User: The target is thioredoxin from an unclassified Sphingomonas: MTTTIQSAGADDFNRLVLSAQGLGLVDFWAPWCGPCRAMAPALEDLAADYAGDCAIIKVDIEAHPDLGKQFNIGSLPTLVLFRDGAEIARVIGNKSRTQLAALLDENL

The starting nanobody, numbered sequentially along its chain: EVQLLESGGGLVQPGGSLRLSCAASGRTSGINAMGWFRQAPGKGREFVATIIWDDGRTYYGDSVKGRFTISRDNSKNTAYLQMNSLRAEDTAVYYCAADEDGYKPPREPDAYDYWGQGTQVTVSS

Structure prediction before any mutation:
């Protein structure tokens, strides 16, 4: 099911994000983060709507604190947009589907 | 806003138990998490435990893991801290805290918007 949002950790982040071609939106989140959980439906919609155009990946920084440190993640959610493995944008805080779609559309 | 009232502190012998309560009142519908911090004389505030209000997920400080249990009663807007196998090093003022927004890590004091006045716990023979 290629439209399902994948979770990445230390073992597969490089493969899923840093070595991937094209756009990848990484949602840095944690189970304690209420706004992160509230945003989940919007991310599922985006994963379906942008299949083939942008991969959407989640990283639980509670489970993988080294990844949170590596990307200087403080407040959650933080979404980081990668193109060909390089960070090109980031947004912090709960965002609507429309706001996230606009970010993706600007970078297609 | 949210007011927090702690109770249940006191004097206890090493190896003993205490149960702290923290009742939240006011605009409690927005609470993301409630937790406990403690401050011993000459030390900074130390994270003890937190519970995420909607799903009951818990987090503990390393020094108390396995001995303390945090729980909640959503119908009473109350968090509880069961403290077992108490040691002299557990002596501190215990502060209840509530996080409204959920944007910051619950182990960090600056994640919390509301604080109680504190209750003294003394572990002494």
């Amino acid at each position: 099911m290629t439209t399902t949002i994948q979770s990445a950790g230390a073992d597969d982040f490089n493969r899923l994000v840093l070595s991937a071609q094209g756009l990848g939106l990484v949602d840095f989140w944690a189970p304690w983060c209420g706004p992160c959980r509230a945003m989940a439906p919007a991310l599922e919609d985006l994963a379906a709507d942008y299949a083939g155009d942008c991969a959407i990946i989640k990283v639980d920084i509670e489970a993988h604190p080294d990844l949170g440190k590596q990307f200087n993640i403080g407040s959650l959610p933080t979404l980081v947009l990668f193109r060909d493995g390089a960070e090109i944008a980031r947004v912090i805080g709960n965002k609507s589907r429309t706001q996230l779609a606009a970010l993706l559309d600007e970078n297609l | 806003e949210v007011q927090l009232l702690e109770s249940g502190g006191g004097l206890v012998q090493p190896g003993g138990s205490l149960r702290l309560s923290c009742a939240a009142s006011g605009r409690t519908s927005g609470i993301n998490a409630m937790g406990w911090f403690r401050q011993a004389p000459g030390k900074g505030r130390e994270f003890v435990a937190t519970i995420i209000w909607d799903d009951g997920r818990t987090y503990y400080g390393d020094s108390v893991k396995g001995r303390f249990t945090i729980s909640r009663d959503n119908s009473k807007n109350t968090a509880y801290l069961q403290m077992n196998s108490l040691r002299a090093e557990d002596t501190a003022v215990y502060y209840c805290a509530a996080d409204e927004d959920g944007y910051k890590p619950p182990r960090e004091p600056d994640a919390y918007d509301y604080w109680g006045q504190g209750t003294q716990v003394t572990v002494s023979s």

Advisor: Every structure and binding outcome here is computed from a model of the interface, not measured.

User: What happens on changing the binder's aspartate 101 to serine?

Advisor: Asp101, in CDR3, only grazes the target's Pro35. Predicted binding is about the same, so the parent stays. Serine grazes the same proline, suggesting that the charge contributes little here.

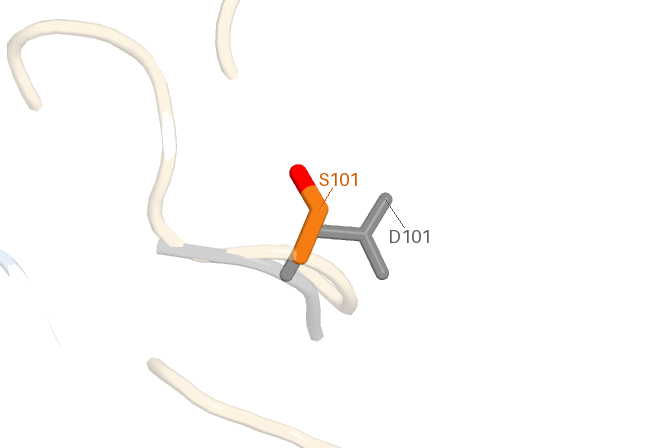
Aspartate 101 to serine, with the old side chain gray and the new one orange; target residues, blue in close-ups, are too distant to appear. Each close-up shows one of several predicted models, with close polar atoms joined by dashes; the description keeps to bonds found in a majority of the models.

User: And aspartate 55 to glutamate?

Advisor: This CDR2 aspartate brushes the target's Pro31. The design ranks level with the parent and is not kept. The longer glutamate reaches a salt bridge with the target's Arg37, but that brings no evident gain.

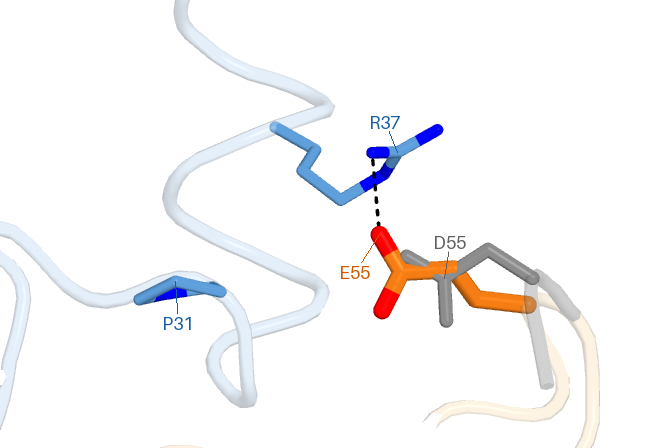
Aspartate 55 to glutamate, with target Pro31 and Arg37.

User: What about arginine 57 to tyrosine?

Advisor: Arg57, also in CDR2, rests against the target's Pro31. Computed binding goes down. The variant cannot be placed reliably, so its contacts are unknown; a rigid ring may fit less well than flexible arginine.

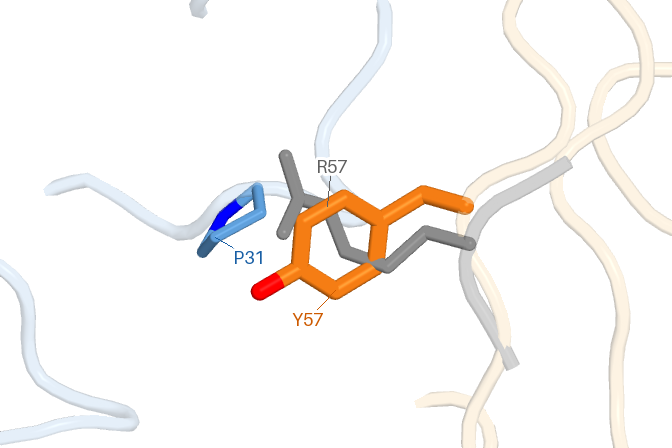
Arginine 57 to tyrosine, with target Pro31.

User: Suppose tyrosine 59 to histidine comes with glycine 102 to asparagine.

Advisor: Tyr59 in CDR2 lies against the target's Trp32 and Glu62, while Gly102 in CDR3 skims its Trp32, Cys33, Gly34 and Pro35. The pair ranks far worse, with no dependable pose. Reduced ring packing or crowding at the glycine could be responsible, but this design cannot separate them.

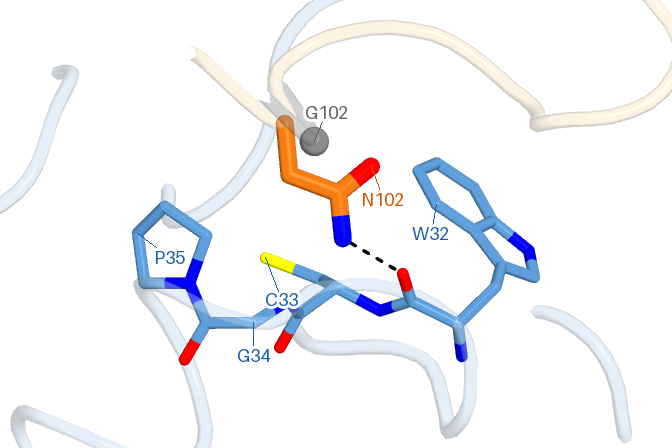
Glycine 102 to asparagine, with target Trp32, Cys33, Gly34 and Pro35.

User: How does tyrosine 59 to glutamine fare?

Advisor: This replaces the ring that meets the target's Trp32 and Glu62. Predicted binding is weaker, and the binder's placement is uncertain. Glutamine can still form hydrogen bonds, but probably cannot replace an aromatic surface against tryptophan.

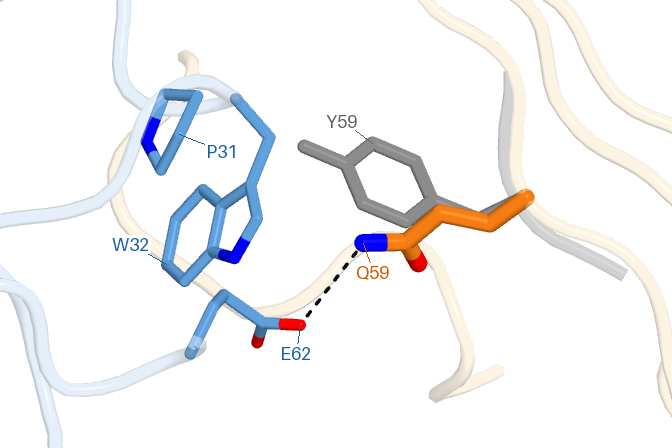
Tyrosine 59 to glutamine, with target Pro31, Trp32 and Glu62.

User: What of aspartate 54 to tryptophan plus proline 106 to phenylalanine?

Advisor: Asp54 in CDR2 forms a salt bridge with the target's Arg37, and Pro106 in CDR3 sits against its Trp32. The design underperforms in silico and has no trustworthy pose. It removes a charge pair and adds two bulky rings, so either change could be at fault.

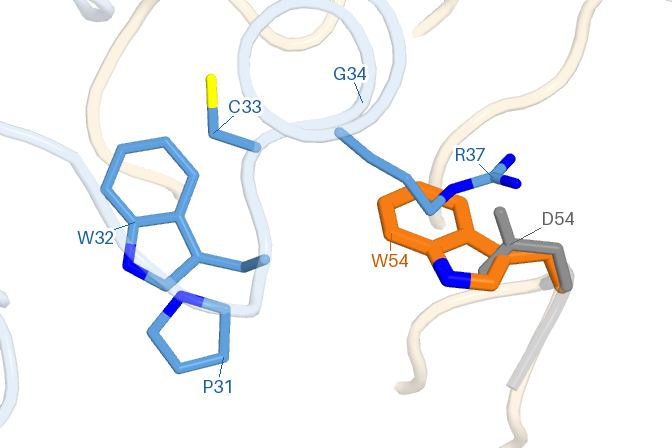
Aspartate 54 to tryptophan, with target Pro31, Trp32, Cys33, Gly34 and Arg37.

User: And proline 105 to aspartate?

Advisor: Pro105 in CDR3 also leans on the target's Trp32. The change is predicted to stabilize the complex, and this design becomes the parent. Aspartate keeps the Trp32 contact, but lies near the target's similarly charged Glu62, and the binder's Asn32 loses a hydrogen bond to the Trp32 backbone. These contacts do not explain the gain; perhaps removing proline lets the loop settle differently.

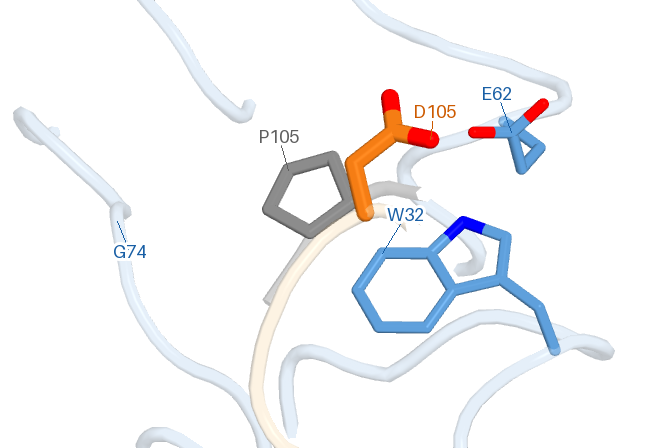
Proline 105 to aspartate, with target Trp32, Glu62 and Gly74.

User: On that parent, what does proline 106 to leucine do?

Advisor: Pro106 presses its ring against the target's Trp32. Computed binding goes down sharply, and no reliable pose emerges. Leucine is also hydrophobic, so proline's compact shape or its restraint on the backbone seems to matter.

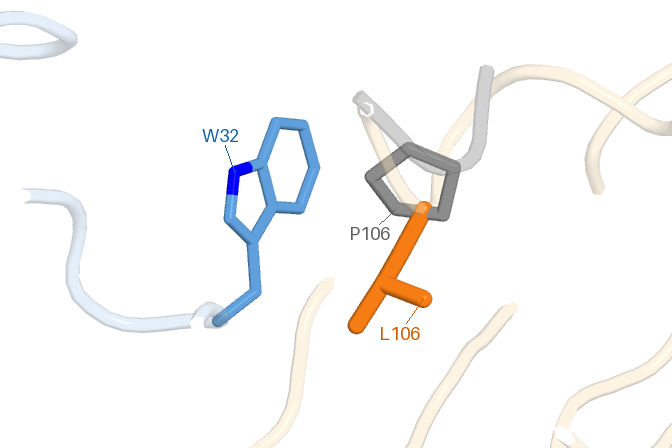
Proline 106 to leucine, with target Trp32.

User: What if aspartate 101 to asparagine accompanies proline 106 to leucine?

Advisor: Asp101 lightly touches the target's Pro35, and Pro106 meets its Trp32. This design ranks far worse than the parent, with its contacts unresolved. The leucine alone produces a large loss, and asparagine evidently does not rescue it.

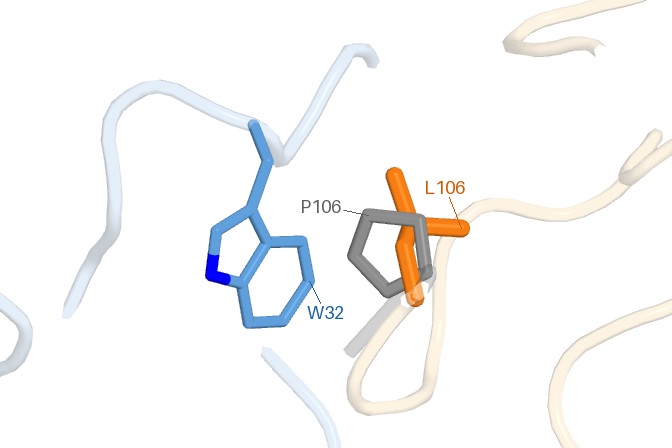
Proline 106 to leucine, with target Trp32 and the variant laid onto the earlier design's pose.

User: How about arginine 107 to proline?

Advisor: Arg107 in CDR3 makes a salt bridge with the target's Glu62. Predicted binding is much weaker, and the model finds no convincing placement. Proline cannot pair with the acid and may also distort the loop beside Pro106.

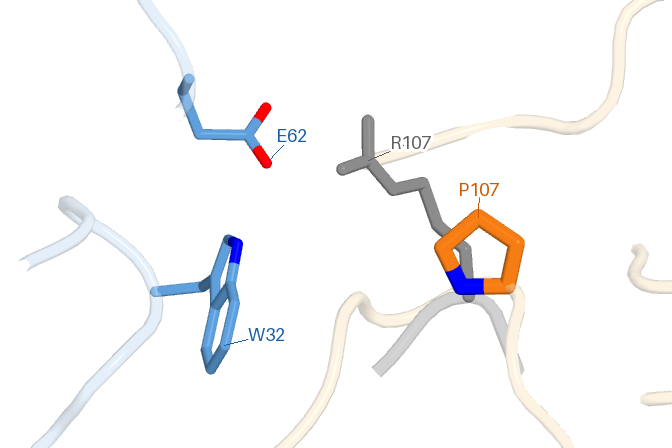
Arginine 107 to proline, with target Trp32 and Glu62 and the variant laid onto the earlier design's pose.

User: And tyrosine 59 to serine?

Advisor: In this parent, Tyr59 rests against the target's Trp32. The change is predicted to destabilize the complex. Serine holds no consistent contact with the target, probably because it is too short to reach the tryptophan.

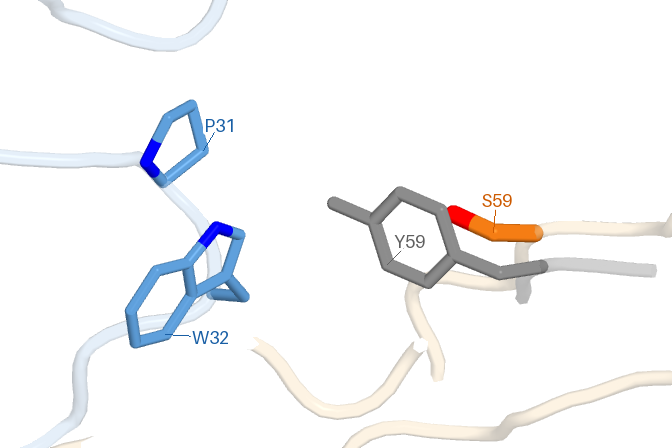
Tyrosine 59 to serine, with target Pro31 and Trp32.

User: What comes of tyrosine 103 to arginine?

Advisor: Tyr103 in CDR3 nestles against the target's Pro35 and Pro77, and its backbone hydrogen-bonds to that of Leu76. Computed binding is essentially unchanged, so the parent stays. Arginine keeps the backbone bond, lies against Leu76 and hydrogen-bonds to the target's Asn94. The new contacts may offset the lost proline packing, while the backbone bond needs no particular side-chain group.

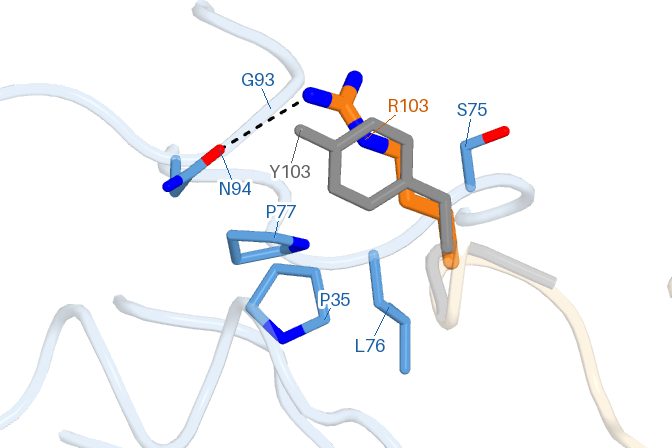
Tyrosine 103 to arginine, with target Pro35, Leu76, Pro77 and Asn94.

User: What about aspartate 105 to phenylalanine?

Advisor: Asp105 touches the target's Trp32 and sits near the negative charge of its Glu62. The design underperforms in silico. Phenylalanine contacts the target's Trp32, Ile61 and Gly74, and the binder's Tyr103 gains packing against target Gly93, but the binder's Asn32 loses its hydrogen bond to the target's Gly34 backbone. The bulky ring may shift the binder enough to outweigh the added contacts.

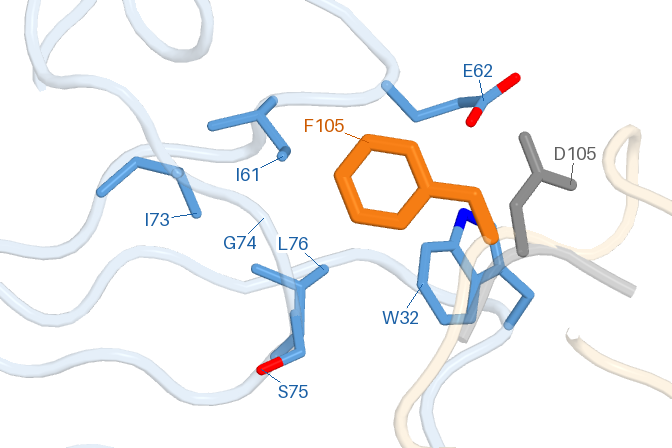
Aspartate 105 to phenylalanine, with target Trp32, Ile61, Glu62 and Gly74.

User: Suppose arginine 57 to phenylalanine is paired with tyrosine 103 to isoleucine.

Advisor: Arg57 lies against the target's Pro31, and Tyr103 engages its Pro35, Pro77 and Leu76. Predicted binding is far weaker, with no pose secure enough to interpret. A ring at 57 is also unfavorable as tyrosine, but the branched isoleucine could share the blame.

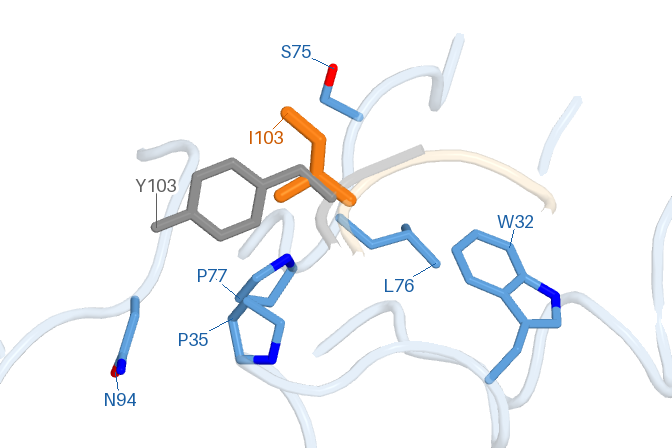
Tyrosine 103 to isoleucine, with target Trp32, Pro35, Leu76 and Pro77.

User: And asparagine 32 to glutamine with tyrosine 103 to histidine?

Advisor: The binder's Asn32, in CDR1, hydrogen-bonds to the target's Gly34 backbone, while Tyr103 meets the target's Pro35, Pro77 and Leu76. The pair outperforms the parent in silico and replaces it. Gln32 only brushes Gly34 and Pro35. His103 keeps the Pro35 packing and the backbone bond to Leu76, and adds a side-chain hydrogen bond to the Leu76 backbone. That bond plausibly helps, though neither change is tested alone.

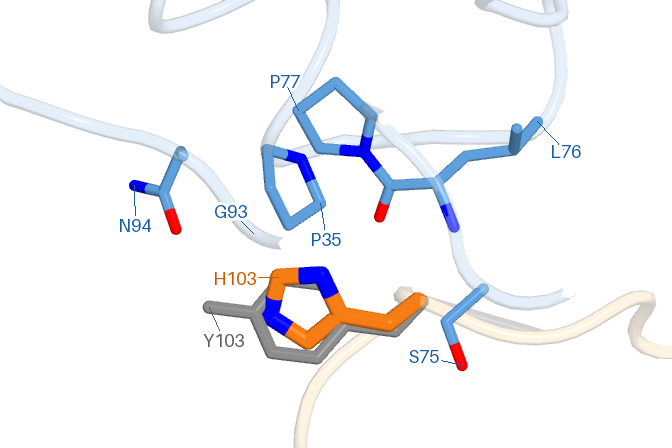
Tyrosine 103 to histidine, with target Pro35, Ser75, Leu76 and Pro77.

User: From there, what does glycine 102 to serine do?

Advisor: Gly102 skims the target's stretch from Trp32 to Pro35. The change is predicted to destabilize the complex greatly. Serine instead grazes the target's Ser75, and His103 loses its side-chain bond to target Leu76, although the binder's Arg57 gains one to the target's Pro31 backbone. Even a small side chain seems to displace the loop, or the backbone may need glycine's flexibility.

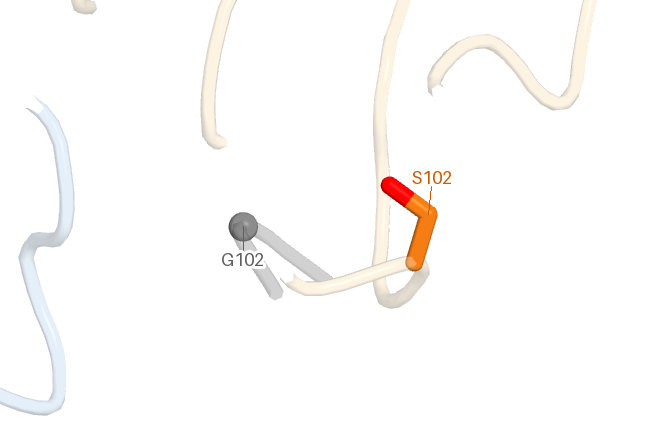
Glycine 102 to serine, with the old binder laid onto the new pose and no target residue near enough to draw.

User: How does tyrosine 59 to glutamate fare?

Advisor: Tyr59 still leans on the target's Trp32. The design ranks worse, and glutamate makes no lasting contact with the target. As with glutamine and serine, loss of aromatic packing is the likely cause.

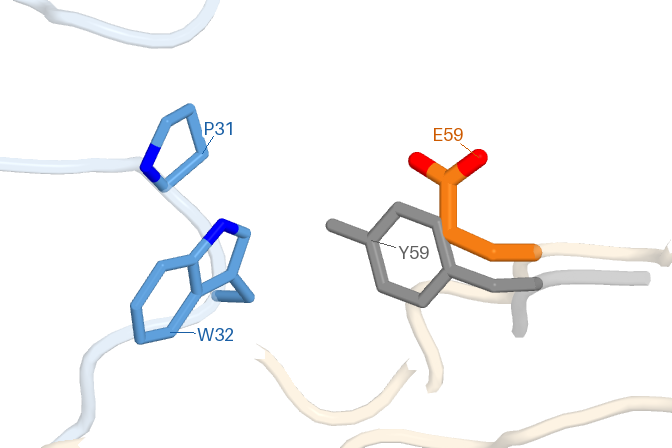
Tyrosine 59 to glutamate, with target Pro31 and Trp32.

User: What does aspartate 55 to glutamate do in this parent?

Advisor: Here Asp55 only just reaches the target's Arg37. Computed binding goes up, and the change is kept. Glu55 lies along Arg37 and forms a salt bridge with it. The binder's Tyr59 gains packing and a hydrogen bond with the target's Glu62, and the binder's Arg57 no longer sits close to the positive Arg37. The extra reach probably improves the charge pairing. Since the same change is neutral in the starting nanobody, its benefit appears to depend on the other retained changes.

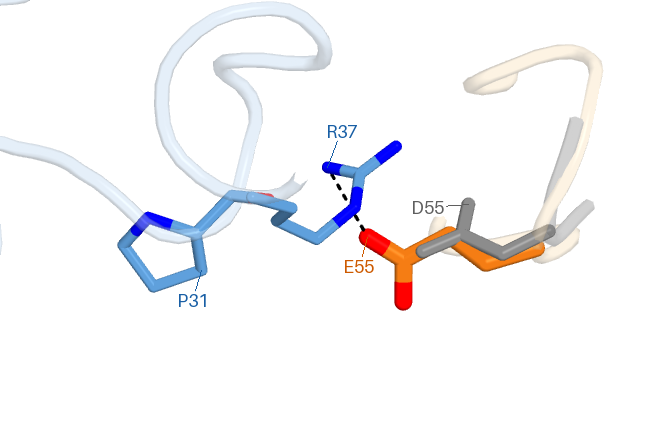
Aspartate 55 to glutamate, with target Pro31 and Arg37.

User: Which design ranks best overall?

Advisor: It combines asparagine 32 to glutamine, aspartate 55 to glutamate, tyrosine 103 to histidine and proline 105 to aspartate. Its predicted binding is far stronger than that of the starting nanobody, with moderate confidence in the modelled interface.

Its sequence is: EVQLLESGGGLVQPGGSLRLSCAASGRTSGIQAMGWFRQAPGKGREFVATIIWDEGRTYYGDSVKGRFTISRDNSKNTAYLQMNSLRAEDTAVYYCAADEDGHKDPREPDAYDYWGQGTQVTVSS

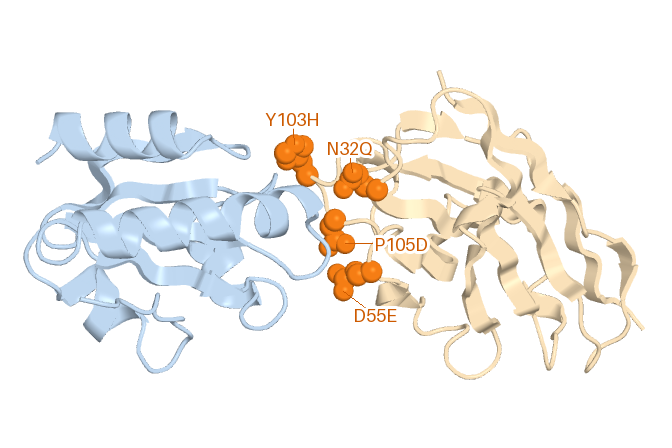
The whole final complex, with the target pale blue, the binder pale orange and side chains that differ from the start as orange spheres.

User: So what does this target want from a binder?

Advisor: The predictions favor a close fit around the target's Trp32, supplied by the binder's Ile52, Tyr59, Asp105 and Pro106. Tyrosine at 59 outranks glutamine, serine and glutamate, and proline at 106 far outranks leucine. At 105, aspartate is preferred to proline or phenylalanine, for reasons the contacts leave unclear. Ile52 is never varied.

They also favor complementary charges around that core: binder Asp54 and the longer Glu55 for the target's Arg37, and binder Arg107 for its Glu62. Position 103 holds the target's Leu76 backbone. Tyrosine and arginine serve about equally there, and histidine, favored in combination with Gln32, adds a side-chain hydrogen bond.

The predictions argue against adding a side chain at Gly102, replacing Pro106, removing the Tyr59 ring, putting proline at 107, or placing aromatic bulk at 57 or 105. Extra contacts alone do not ensure stronger predicted binding, and a neutral change can be worth revisiting once the parent has changed.